Researcher: The target is a bacterial glutaredoxin.

Target sequence: MAEIEMYTKGFCGYCFAAKRLLKKKSLPFTEVPIDRDPGLREEMIQRSGRFTVPQIFINGQPIGGYTEISSLEQSGQLDILLTAE

Starting minibinder: SLARMIAEHLRAIIAGSDSLYEKFRELLRAIRSERELRRFMRLYRRAAPRVAREMGHESEPHREILEYMFRESVRSIREQLRRMQ

This is the structural model for those sequences.
Amino acid sequence: MAEIEMYTKGFCGYCFAAKRLLKKKSLPFTEVPIDRDPGLREEMIQRSGRFTVPQIFINGQPIGGYTEISSLEQSGQLDILLTAE
Amino acid sequence: SLARMIAEHLRAIIAGSDSLYEKFRELLRAIRSERELRRFMRLYRRAAPRVAREMGHESEPHREILEYMFRESVRSIREQLRRMQ
Repeated sequence: MAEIEMYTKGFCGYCFAAKRLLKKKSLPFTEVPIDRDPGLREEMIQRSGRFTVPQIFINGQPIGGYTEISSLEQSGQLDILLTAE
Repeated sequence: SLARMIAEHLRAIIAGSDSLYEKFRELLRAIRSERELRRFMRLYRRAAPRVAREMGHESEPHREILEYMFRESVRSIREQLRRMQ
């Protein structure tokens, strides 16, 4: 089963959209809110090379944010990625 | 002006940018009365559909994102006002 992690902030519309996408597909995920934890923000940057939220990881692989996961879903590639444990 | 700042933030949200995020949170923190909250709500409700229309994003996740941000902003302000009592 694929492990999905998402780094998020409060007041983040695309974080909401990314979570909504995963929930509609019934895909469980671990949310990592970075609002009050500079160490988690630094961890996100180190792992993704990006400083914006959301940042999504599937089986430890950086996917990117909402645009990237939405594109994968629309092309059918997200389902393929999730079955490649 | 407050109206302009709201519109700028909404444009950034629809563009997928968090560049104005902290400035918007500062704007919310500056609201210190119910009267100011009601003014914010009126201005936001007027700006959101206009900005979405201007950017060609009136449906899909963008309408839901703007509604989410409205609700979270109001919740944050009300929480803030309650702490002042």

Modeller: All structures and binding outcomes here are computed predictions, not measurements.

Researcher: Does Y21L/M69L in the binder improve or worsen predicted binding?

Modeller: Neither; it looks neutral, so the starting design stays the parent. Binder Tyr21 lies against target Lys9, Gly10 and Phe11 and hydrogen-bonds to the Gly10 backbone, while binder Met69 touches target Phe11 and Gly13. Each leucine keeps only Phe11, at no apparent net cost.

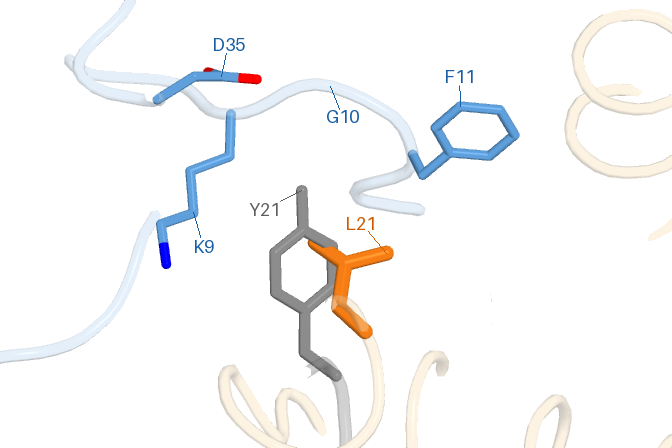
Y21L beside target Lys9, Gly10, Phe11 and Asp35, with the old side chain gray, the new one orange and target residues blue. Dashes in these pictures mark polar contacts in a single prediction; only those that persist from model to model count as bonds in the text.

Researcher: Does I14L impair binding?

Modeller: No, predicted binding is left intact. Both residues make a backbone hydrogen bond to target Tyr14, which needs no particular side-chain branching.

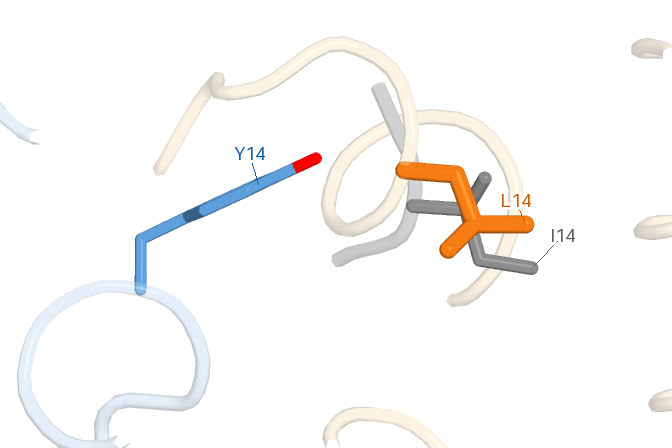
I14L beside target Tyr14.

Researcher: How does binding shift, if at all, with E72K?

Modeller: It isn't predicted to shift. Lysine keeps glutamate's contact with target Phe11 and adds Gly10, whose backbone now hydrogen-bonds to binder Tyr68 instead of Tyr21. Charge seems unimportant here.

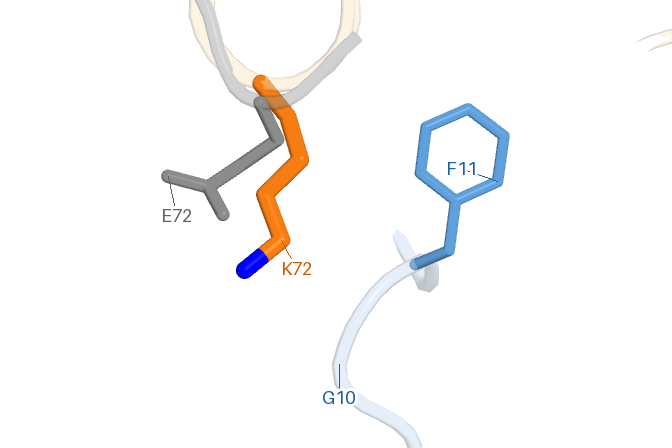
E72K beside target Gly10 and Phe11.

Researcher: Does the Y68R mutant lose or gain affinity relative to the parent?

Modeller: It loses a great deal of predicted affinity. Binder Tyr68 rests against Gly13 and Phe16 on a target helix, a surface that probably suits a flat ring better than a flexible, charged chain. The arginine cannot be placed reliably, so its contacts are unknown.

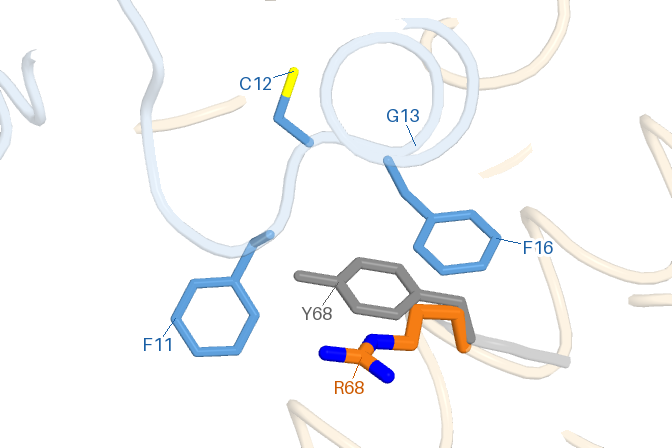
Y68R beside target Phe11, Cys12, Gly13 and Phe16.

Researcher: Does E64Y make this a better binder?

Modeller: No, it is predicted to be about the same. Binder Glu64 forms a salt bridge with target Arg20. Tyrosine still leans on that arginine and offers a hydrogen bond instead, apparently an even trade.

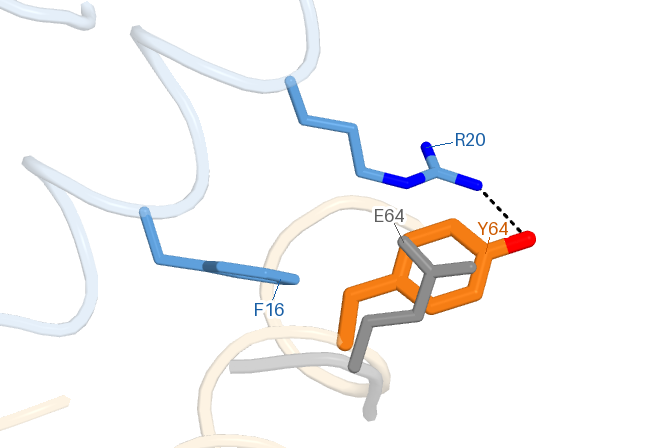
E64Y beside target Phe16 and Arg20.

Researcher: Can you tell me whether I14R improves or worsens binding?

Modeller: It improves predicted binding, and this mutant becomes the parent. The backbone hydrogen bond to target Tyr14 persists. Elsewhere, binder His9 and Leu20 replace Leu28 against target Phe11, binder Pro61 leaves target Tyr66, and binder His62 loses its hydrogen bond to target Tyr14. Arginine adds no contact itself, so the benefit may be indirect.

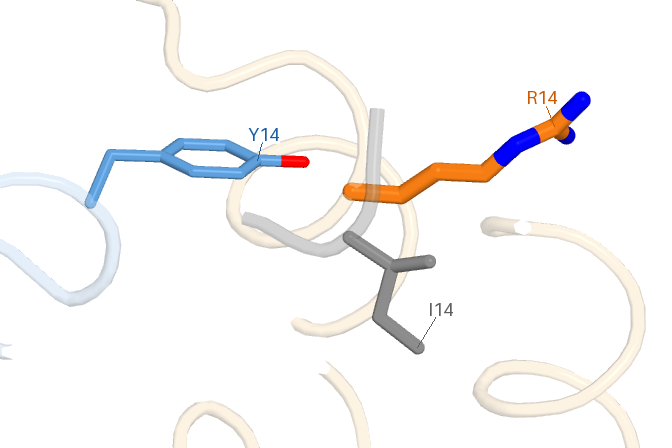
I14R beside target Tyr14.

Researcher: Does Y21D/S76R impair binding?

Modeller: No, it improves modelled binding, and both swaps carry forward. Binder Asp21 trades tyrosine's packing and hydrogen bond for a salt bridge with the positively charged target Lys9, which binder Asp18 releases. Binder Arg76 reaches target Phe11, where the short serine had no stable contact. Binder Tyr68 leaves target Gly13 and picks up the Gly10 backbone hydrogen bond. Either swap, or both, could be responsible.

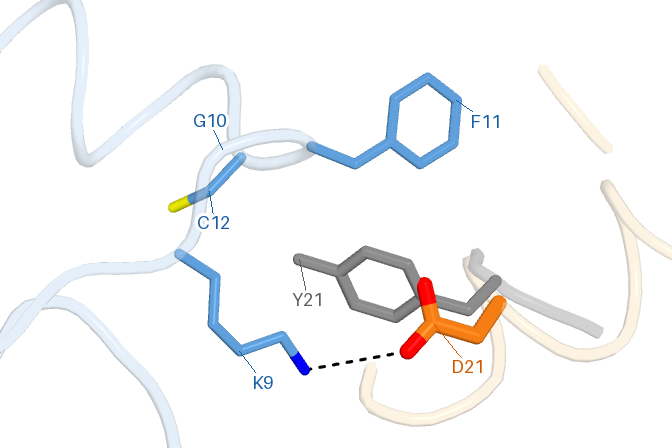
Y21D beside target Lys9, Gly10, Phe11 and Cys12.

Researcher: How does binding shift with M69V?

Modeller: It shifts downward in the prediction. Binder Met69 spans target Phe11, Cys12 and Gly13, whereas valine reaches only Phe11, and binder Arg14 loses its hydrogen bond to target Tyr14. New contacts from binder Ser17 and Asp18 to the target loop apparently don't make up for this.

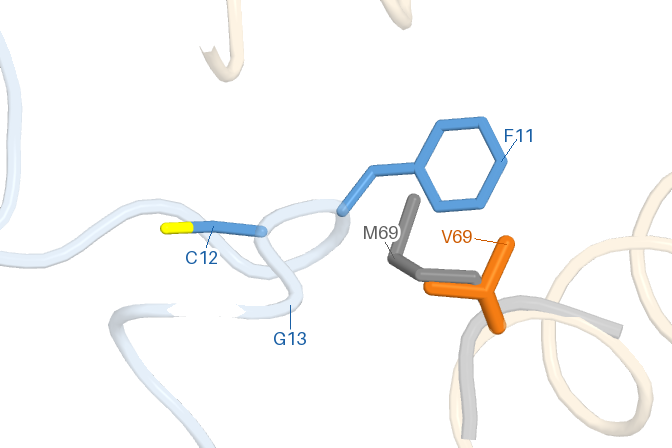
M69V beside target Phe11, Cys12 and Gly13.

Researcher: Does M55F/R76Y lose or gain affinity?

Modeller: It loses predicted affinity heavily, and the binder sits differently. Binder position 55 has no lasting target contact either way, and Tyr76 still meets target Phe11. Binder Arg25 and Leu28 replace His9 on that ring, while binder Tyr68 loses its bond to target Gly10 and binder Met69 leaves target Cys12. Neither swap can be blamed alone.

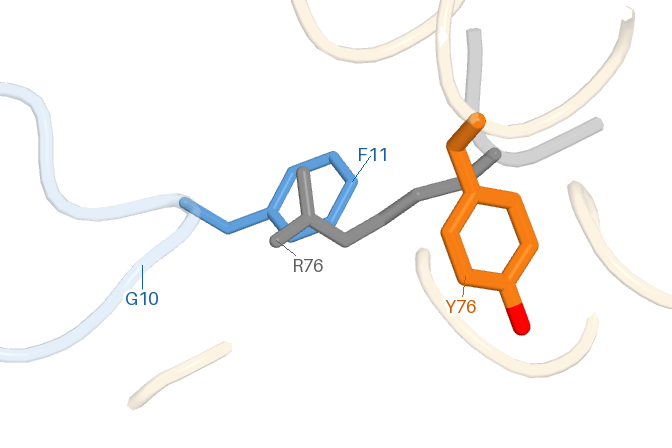
R76Y beside target Gly10 and Phe11.

Researcher: Does L20D make this a better binder?

Modeller: No, a worse one, by prediction. Binder Leu20 presses against target Phe11, but aspartate hardly reaches it. A short, charged side chain is probably a poor partner for that hydrophobic ring, even though binder Asp18 regains its salt bridge with target Lys9.

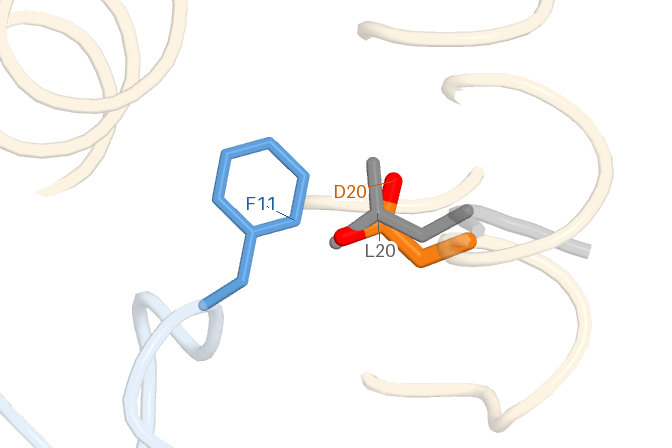
L20D beside target Phe11.

Researcher: Does F24V improve or worsen binding?

Modeller: It worsens predicted binding sharply. Both residues touch target Phe11, so the contacts alone don't explain it. Valine may cover less of that ring or support the binder's own helices less well.

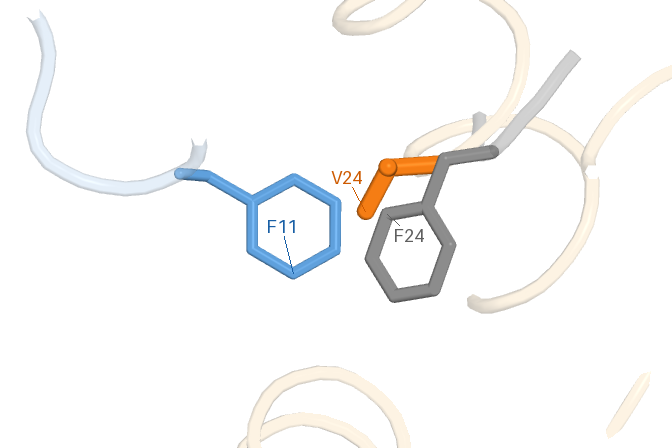
F24V beside target Phe11.

Researcher: Does H57L impair binding?

Modeller: Yes, modelled binding is severely impaired. Neither residue in this binder loop holds a contact with the target. Binder Asp21 loses its salt bridge with target Lys9, while binder Pro61 regains target Tyr66. The loop may help position the helices, but the cause is unclear.

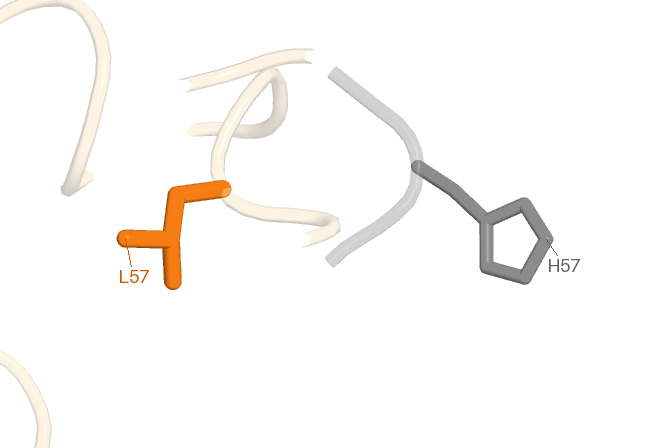
H57L, with the old binder laid onto the new pose and no target residue close enough to draw.

Researcher: How does binding shift, if at all, with R14L?

Modeller: Predicted binding shifts upward, making this mutant the parent. The backbone hydrogen bond to target Tyr14 is unchanged, so the contacts offer no explanation. Leucine only matches isoleucine in the starting design, yet beats arginine here, which suggests its value depends on the surrounding sequence, now carrying Y21D/S76R.

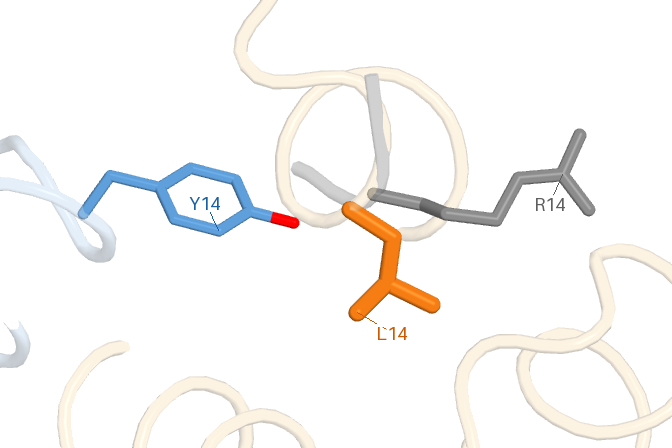
R14L beside target Tyr14.

Researcher: Does R76N lose or gain affinity relative to this parent?

Modeller: It loses much of its predicted affinity. Asparagine only grazes target Phe11, where arginine's long chain lies against it. Binder His9 and Leu20 also leave that ring, and binder His62 stops packing against target Tyr14. Contacts gained by binder Asp18, Arg25 and Leu28 don't appear to compensate.

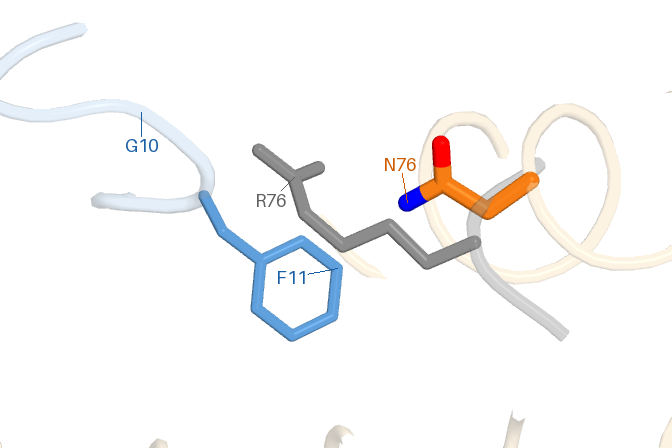
R76N beside target Gly10 and Phe11.

Researcher: Does I13V make this a better binder?

Modeller: No, it is essentially no different in the prediction. Both residues merely brush target Tyr14, so the missing carbon probably matters little.

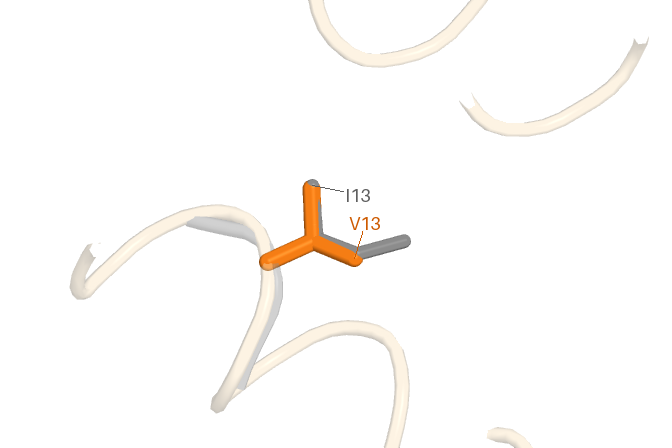
I13V, with no target residue close enough to draw.

Researcher: Does G16Y/I65W improve or worsen binding?

Modeller: It greatly worsens predicted binding, and the binder moves on the target. Binder Ile65 fits against target Gly13, Tyr14 and Ala17; tryptophan meets Cys12, Gly13 and Phe16 instead. Binder Tyr16 covers target Gly13 and Tyr14, where glycine only skimmed Tyr14. Binder Leu14 and His62 lose contacts with that tyrosine, and binder His9 leaves target Phe11. Two added rings may crowd the site, though their effects can't be separated.

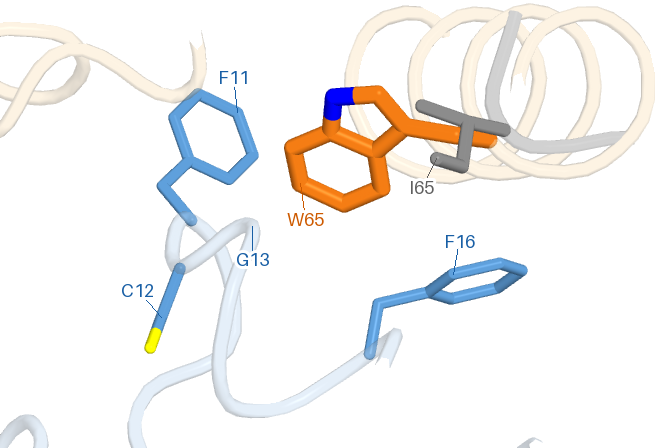
I65W beside target Phe11, Cys12, Gly13 and Phe16, with the old binder laid onto the new pose.

Researcher: Which design ranks best overall?

Modeller: The I14L/Y21D/S76R mutant of the starting design. It is predicted to bind far better than the start, with a confidently modelled interface.

Its sequence: SLARMIAEHLRAILAGSDSLDEKFRELLRAIRSERELRRFMRLYRRAAPRVAREMGHESEPHREILEYMFRESVRRIREQLRRMQ

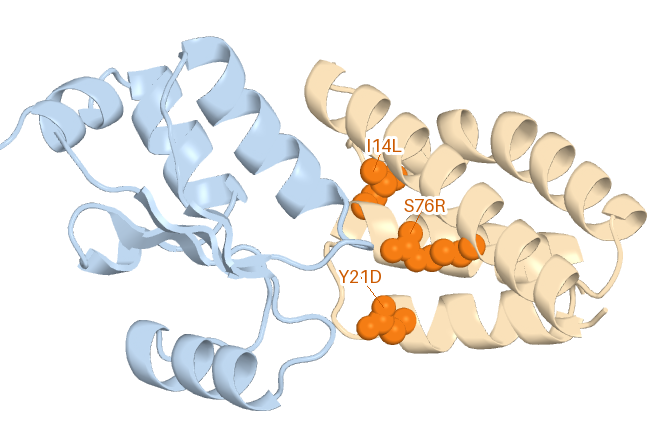
The whole final complex, with the target pale blue, the binder pale orange and side chains that differ from the start as orange spheres.

Researcher: What does this target want from a binder?

Modeller: The predictions favor surrounding target Phe11 with hydrophobic or long side chains: binder Leu20, Phe24, Met69 and Arg76, joined by His9 and Glu72. On the adjoining target helix, they favor binder Tyr68's ring against Phe16, with binder Ile65, His62 and the Leu14 backbone engaging target Tyr14. Binder Asp21 and Glu64 pair with target Lys9 and Arg20, although tyrosine also serves at 64.

They argue against the shorter replacements tried at binder positions 20, 24, 69 and 76 (aspartate, valine, valine and asparagine), arginine at 68, and the bulky pairs M55F/R76Y and G16Y/I65W. They also favor keeping binder His57, even without a direct hold on the target.